# Mutations in a minibinder against a putative *Cnuella takakiae* antitoxin

The target was a putative toxin-antitoxin system antitoxin component of the TIGR02293 family, possibly a single domain of it.

Target sequence: MGKKQDREVAIALPKKTDSMAQTAAADDTGRPVHEWTGMEKISKVRQGMTRKDLEDVKESFGLDYETLAKVLSVAKATLFNKKGAEKFNPSLSEKIFVLADLYSYGLSVFGEKERFNSWLEKENRALGYARPLELLDTMIGVDEVKNMIGRIEHGIYA

Starting binder, 88 residues: PSMLELAIKVDGEEYRVVVDLEEPKKLYFEFNGNTYQLPLSIGENLTVELVPDGGEPEPVPAADVGDEETLRELISVAKRAAEEYLAQ

Predicted structure:
């Protein structure tokens, strides 16, 4: 007597995903990424970034996956094709790290995640009323946002 | 939360499937080292795209990926899981 029609299908239970408000900015020693030496940063990028590293960046910025994929200039599916210790390709790893490094710096200057994220999301006169978040899809834009954060850090406002 | 990760077995073959709950809803899965994506919808036409490493998704024949009924079963299971998750 048959147990199923024509096909056997078994499913795993869906995972519940806990969301944690965590900065993407610290290593295990507690040193913020932006305080790492250039050689430490290069070493991390060469080692490759993981799915967890990506998820930490996403949670820090408060982005949906579609927006994150646009910022990283990849198909959304690419964000999901690694797990565990698997590493993204070198180009994507560097982009993820650049965002993590920027966020680490911005968080240190603004002091709180909510303050920095609010600043990233607000239209800014110095940018022709673009939001700083909108510039992060290019390296030139990332550098401009870093410069703006530097001016805030040193008391020079636009 | 905007995605679910599933392990779905069909006829002894296991598929790691990611259900993307952002619109338009899709599922992603790996087969023979490649990443593919499908709309999360059950229609007469089965649209399969290959997601290359570092490029734009491109249409491929469903036969290159697996039999069509297997792919439709993945969609059906993924839809049910999404519906159950969203009903919580």
């Amino acid at each position: 007597m048959g147990k199923k029609q024509d096909r056997e299908v078994a499913i795993a239970l869906p995972k519940k995903t806990d969301s944690m408000a965590q900065t993407a900015a610290a290593d295990d020693t507690g040193r913020p990424v932006h305080e790492w030496t250039g050689m430490e940063k290069i070493s991390k990028v060469r080692q490759g970034m993981t799915r967890k590293d990506l998820e930490d960046v996403k949670e820090s910025f408060g982005l949906d996956y579609e927006t994150l994929a646009k910022v990283l200039s990849v198909a959304k599916a690419t964000l999901f094709n690694k797990k565990g210790a698997e590493k993204f390709n070198p180009s994507l790893s560097e982009k993820i790290f650049v965002l993590a490094d920027l966020y680490s710096y911005g968080l240190s200057v603004f002091g709180e995640k909510e303050r920095f994220n609010s600043w990233l999301e607000k239209e800014n006169r110095a940018l022709g009323y673009a939001r700083p978040l909108e510039l992060l899809d290019t390296m030139i834009g990332v550098d401009e946002v870093k410069n703006m954060i530097g001016r805030i850090e040193h008391g020079i406002y636009a | 939360p905007s995605m679910l990760e599933l392990a779905i077995k069909v006829d002894g073959e296991e598929y790691r499937v990611v259900v993307d709950l952002e619109e338009p809803k899709k599922l992603y899965f790996e087969f023979n080292g490649n990443t593919y994506q499908l709309p999360l919808s059950i229609g007469e036409n089965l649209t399969v795209e290959l997601v290359p490493d570092g490029g734009e998704p491109e249409p491929v024949p469903a036969a290159d990926v697996g039999d069509e009924e297997t792919l439709r079963e993945l969609i059906s299971v993924a839809k049910r899981a999404a519906e159950e998750y969203l009903a919580q």

The binder's first strand paired with a target strand through backbone hydrogen bonds to E8, A10 and A12, with the binder's helix alongside. Binder M3, V18 and Y28 gathered around target F80, in a helical region that also presented Y65 and A77. Acidic binder residues formed salt bridges with target R7, R51 and K76.

All structures and effects on binding were computed predictions, not measurements. Each step mutated the baseline, the best binder up to that point.

## The sheet and its flanking contacts

Step 1 combined E to N at position 23, Y to W at position 28 and T to Y at position 70. Loop residue E23 had no stable contact, Y28 on the third strand rested against target A77 and F80, and helical T70 hydrogen-bonded to target R7. Under these mutations, predicted affinity fell sharply. No reliable pose emerged; larger rings may have crowded the interface, but no mutation was isolated.

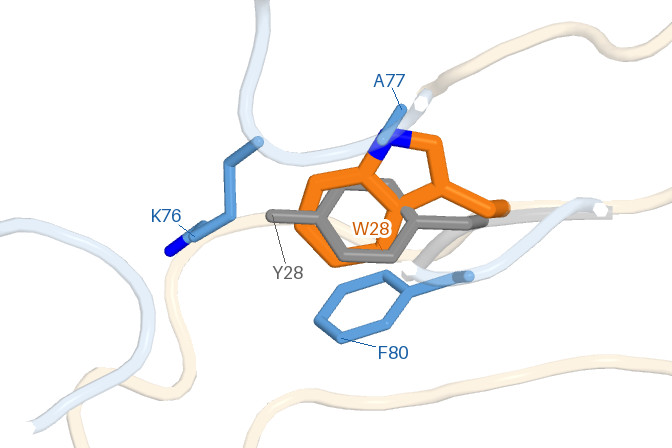
Y to W at position 28, with the old side chain gray, the new one orange, and target K76, A77 and F80 blue. Each close-up shows one of several predicted models, with close polar atoms joined by dashes; the discussion ignores those that don't recur across predictions.

Step 2 introduced M to R at position 3, I to F at position 8 and Q to N at position 88. On the first strand, M3 lay against target Y65 and F80 while I8 grazed V9 and A10; terminal Q88 brushed target K16. The computed verdict was greatly reduced binding. The binder's placement became uncertain, possibly because a charge now faced aromatic rings, though the other mutations could have contributed.

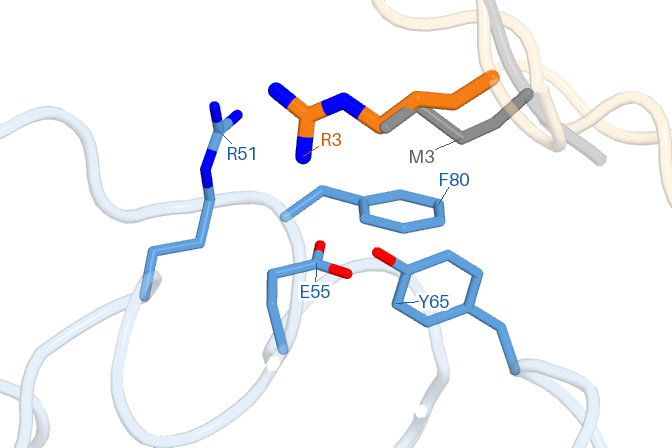
M to R at position 3, with target R51, E55, Y65 and F80.

Step 3 changed E to V at position 14, a second-strand site without persistent target contact. The mutation was expected to weaken the complex. No dependable pose was found, and the contacts offered no explanation.

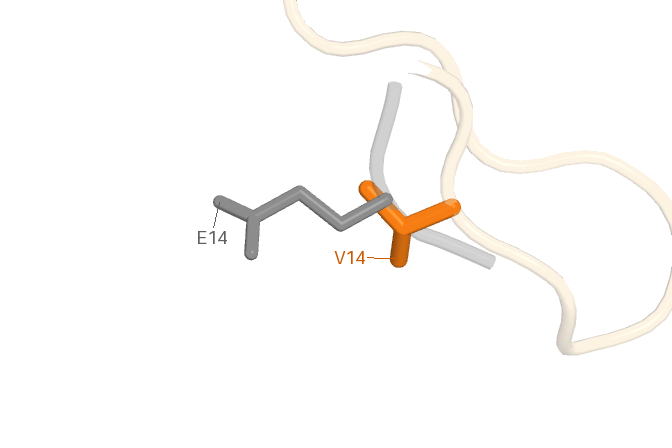
E to V at position 14, with no target residue close enough to draw.

## Salt bridges and the strand edge

Step 4 changed D to W at position 67, where the loop aspartate formed a salt bridge with target R7. Modelled affinity moved downward. The complex could not be placed with confidence, perhaps because the loop accommodated the bulky indole poorly.

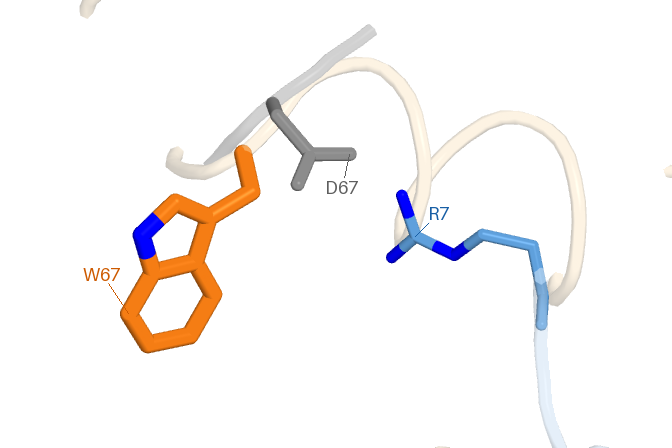
D to W at position 67, with target R7.

Step 5 combined E to Q at position 5, E to D at position 73 and A to L at position 81. First-strand E5 paired with target R51; on the helix, E73 touched target V9 and A81 had no regular partner. The predicted verdict was much poorer binding. No pose was trustworthy. Neutralizing E5 and shortening E73 were both plausible, unseparated causes.

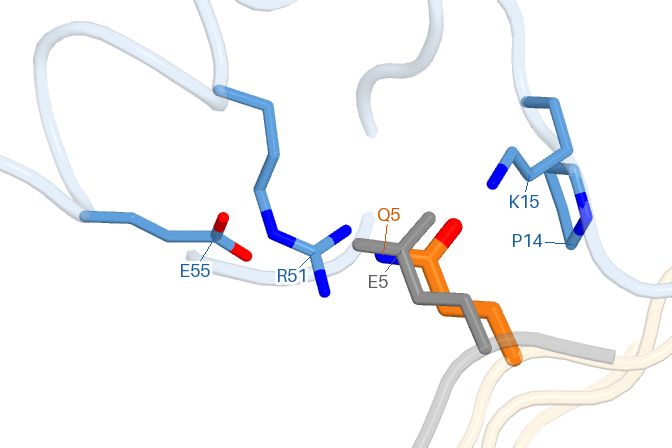
E to Q at position 5, with target P14, K15, R51 and E55.

Step 6 introduced S to T at position 2, K to W at position 9 and R to Y at position 80. Binder S2 skimmed target K58 and Y65, K9 shared a backbone hydrogen bond with target A10, and helical R80 made no lasting contact. The set was expected to weaken the complex substantially. The pose was unresolved; tryptophan may have disturbed strand pairing, although it was not tested alone.

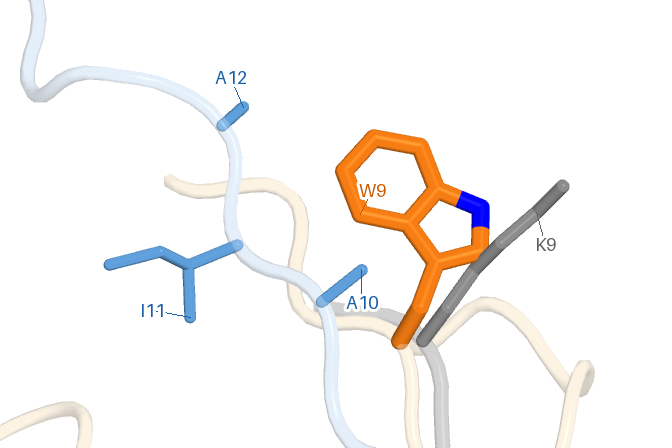
K to W at position 9, with target A10, I11 and A12.

Step 7 changed D to S at position 67, the loop partner of target R7. Predicted affinity hardly moved, and the baseline was retained. Serine made no stable contact, and binder T70 also lost its hydrogen bond to R7. Both interactions therefore seemed dispensable, suggesting that the tryptophan in step 4 had suffered for its bulk.

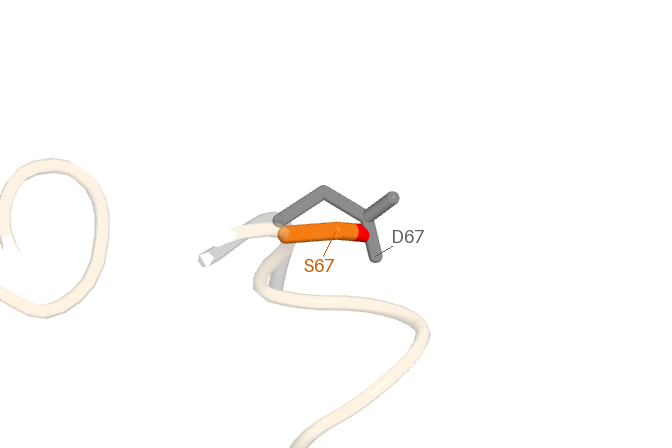
D to S at position 67, with no target residue within drawing range.

## The aromatic patch and the target strand

Step 8 changed M to L at position 3, which lay against target Y65 and F80. The computed verdict was greatly improved binding, and this variant became the baseline. Leucine kept both partners. Binder D20 gained contact with the same rings, and binder E22 switched its salt bridge from target K76 to K58. The branched, less flexible leucine probably fitted the aromatic patch better and helped settle its neighbors.

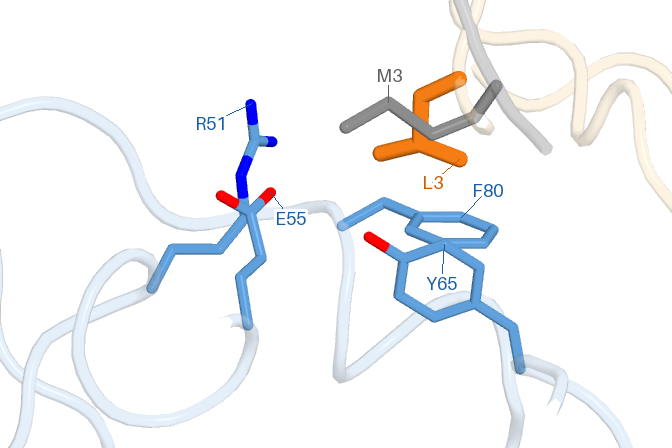
M to L at position 3, with target R51, E55, Y65 and F80.

Step 9 combined E to M at position 5, V to R at position 10 and T to V at position 70. Binder E5 paired with target R51, while first-strand V10 leaned on target R7 and T70 hydrogen-bonded to it. These mutations were expected to weaken the complex severely. No convincing pose remained. Losing the R51 salt bridge or placing a positive charge beside R7 could each have been responsible.

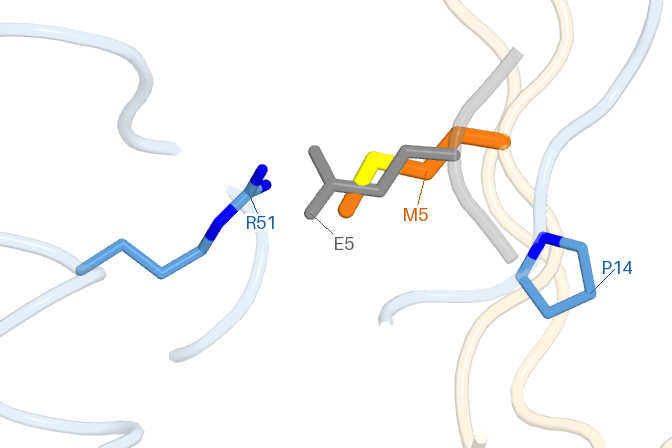
E to M at position 5, with target P14 and R51.

Step 10 changed D to Q at position 67, again replacing the acid paired with target R7. Predicted affinity dropped steeply, and the binder had no well-defined placement. Since serine had been tolerated, albeit on the earlier baseline, added length seemed a likelier cause than lost charge.

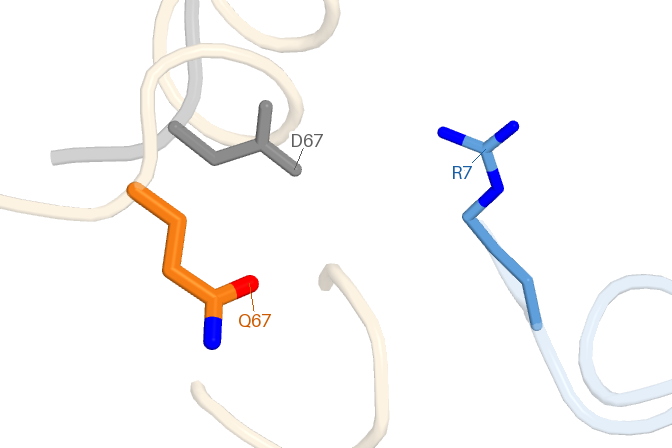
D to Q at position 67, with target R7.

Step 11 introduced D to Y at position 11, R to W at position 16 and E to I at position 73. Loop residue D11 formed a salt bridge with target R7, and E73 touched target V9. Second-strand R16 hydrogen-bonded to the target F80 backbone and lay against K83, close to the like charges of K83 and R51. The modelled verdict was far weaker binding. Y11 contacted and hydrogen-bonded to R7, W16 rested against target K15 and K83, and I73 had no steady partner. The new ring contacts apparently failed to offset the combined losses.

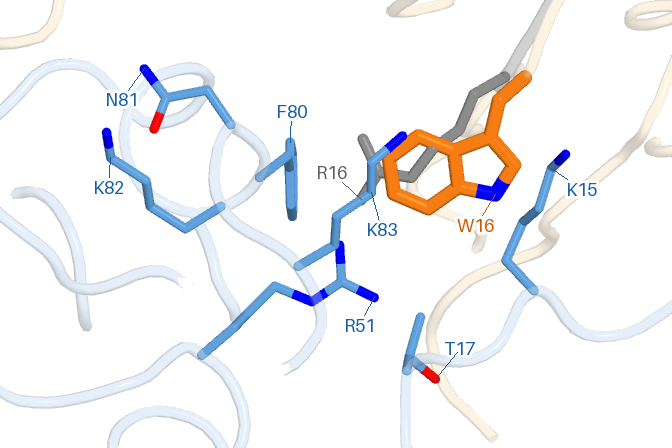
R to W at position 16, with target residues including K15, R51, F80 and K83.

## The central sheet, loops and helix

Step 12 combined D to E at position 20, G to S at position 55 and D to E at position 67. Second-strand D20 nestled against target Y65, K76 and F80, pairing with the lysine. Loop residue G55 grazed target A75, and D67 paired with target R7. The set was expected to weaken the complex considerably, and its geometry was left uncertain. Both acids kept their charge, so extra length or the loss of glycine's flexibility may have mattered.

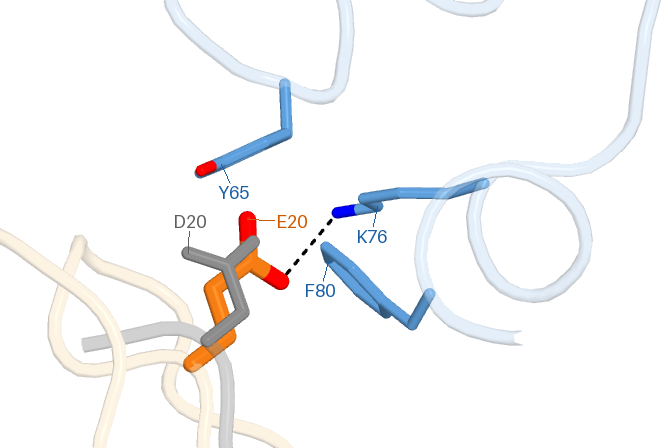
D to E at position 20, with target Y65, K76 and F80.

Step 13 changed A to D at position 7, a first-strand site in light contact with target A10, I11 and A12. Computed affinity fell markedly, with no credible pose. Aspartate is a poor strand former and may have been costly beside this nonpolar stretch, at least in this baseline.

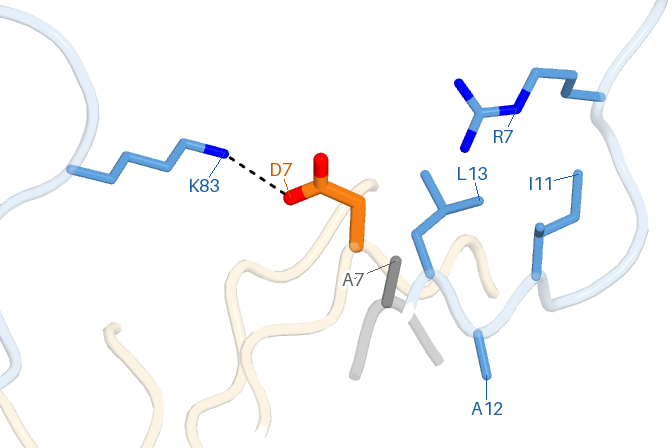
A to D at position 7, with target R7, I11, A12, L13 and K83.

Step 14 changed L to K at position 3, between target Y65 and F80. The predicted verdict was greatly reduced binding. No pose could be trusted. Together with step 2, this suggested that the aromatic patch disfavored a positive side chain, particularly with target R51 nearby.

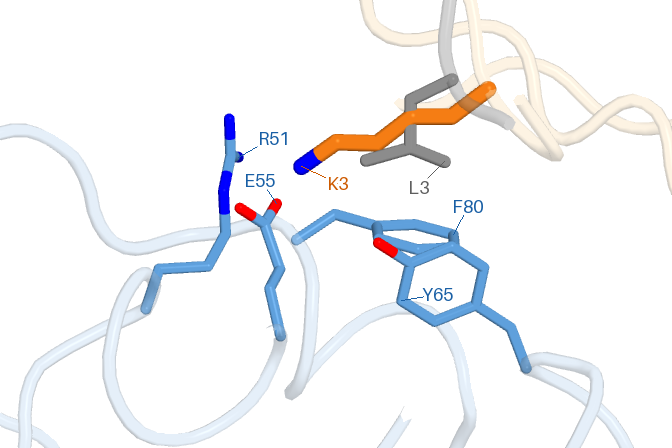
L to K at position 3, with target R51, E55, Y65 and F80.

Step 15 changed S to E at position 76, a helical site with no consistent target contact. The mutation was expected to weaken the complex greatly. The binder could not be positioned reliably, a result the contacts did not explain.

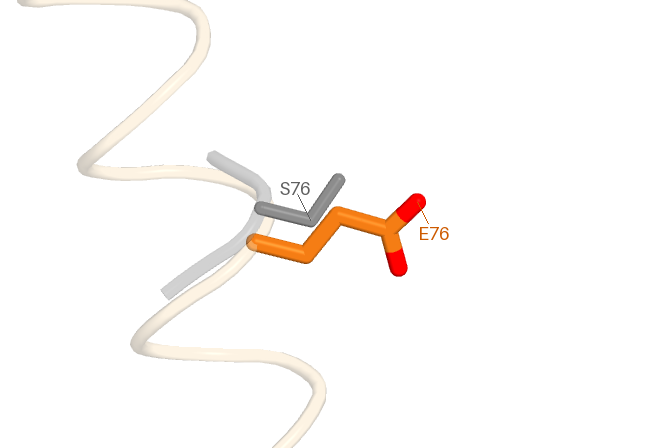
S to E at position 76, with no target residue near enough to show.

Step 16 combined A to D at position 7, E to D at position 23 and E to F at position 73. Binder A7 brushed target A10 to A12, and E73 touched target V9. In this baseline, E23 paired with target K76 while lying near the like-charged target E66. Predicted affinity moved upward, and all three mutations were carried forward.

D7 formed a backbone hydrogen bond with target A10, D23 kept both charged neighbors, and F73 lay against target R7 and V9. Binder E30 and T35 gained contacts with target N81 and A77, respectively, while binder R16 lost its hydrogen bond to F80. A phenyl ring can cover both valine and an arginine side chain, making F73 a plausible but unisolated contributor. Since D7 alone had fared badly, one or both companions apparently offset its cost or changed its setting.

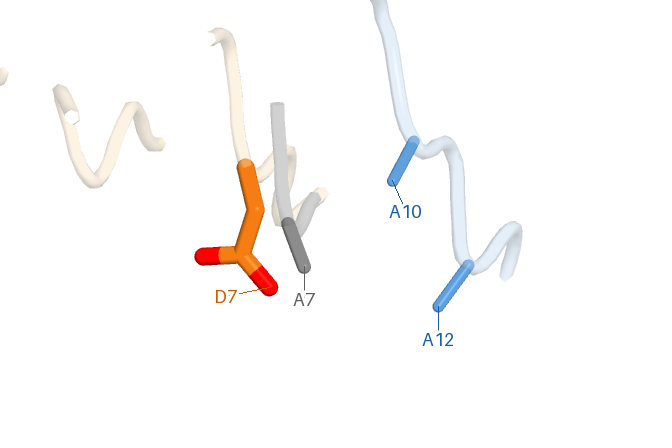
A to D at position 7, with target A10 and A12.

Step 17 changed K to E at position 9, whose backbone now hydrogen-bonded to target E8. The computed verdict was essentially unchanged binding, and the mutation was not kept. The backbone of E9 bonded to target A10 instead, and binder L6 lost contact with target I11. Charge reversal was probably tolerated because this position bound through its main chain.

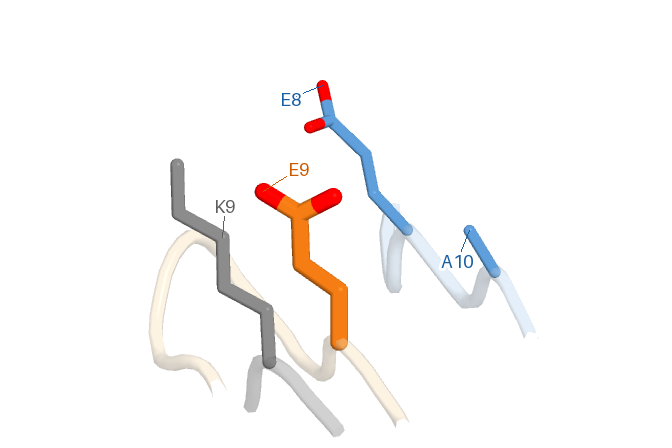
K to E at position 9, with target E8 and A10.

## What this target wants

The best design came from step 16 and carried L3, D7, D23 and F73. Its interface was modelled with confidence, and its predicted binding was far better than that of the starting design.

Final binder: PSLLELDIKVDGEEYRVVVDLEDPKKLYFEFNGNTYQLPLSIGENLTVELVPDGGEPEPVPAADVGDEETLRFLISVAKRAAEEYLAQ

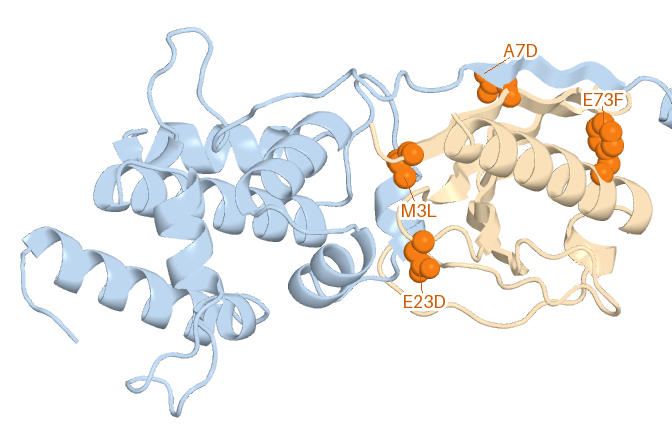
The whole final complex, with the target pale blue, the binder pale orange and side chains differing from the start as orange spheres.

The predictions favored a binder strand paired with target D6 to A10, together with nonpolar cover for target Y65, A77 and F80. Leucine at binder position 3 had the clearest support, with V18 and Y28 completing that cover. The best model also placed binder F73 and V77 against target V9, and kept acids at binder positions 5, 20, 22, 23 and 69 opposite target R51, K76, K58 and R7, although their individual value was not established.

Binder position 9 accepted either charge, while position 67 tolerated only the short side chains among those tried. The predictions argued against positive charge at binder position 3, longer residues at 67 and aspartate at 7 without its companion mutations. They also disfavored valine at 14 and glutamate at 76, so a lack of target contact did not make a position safe to change.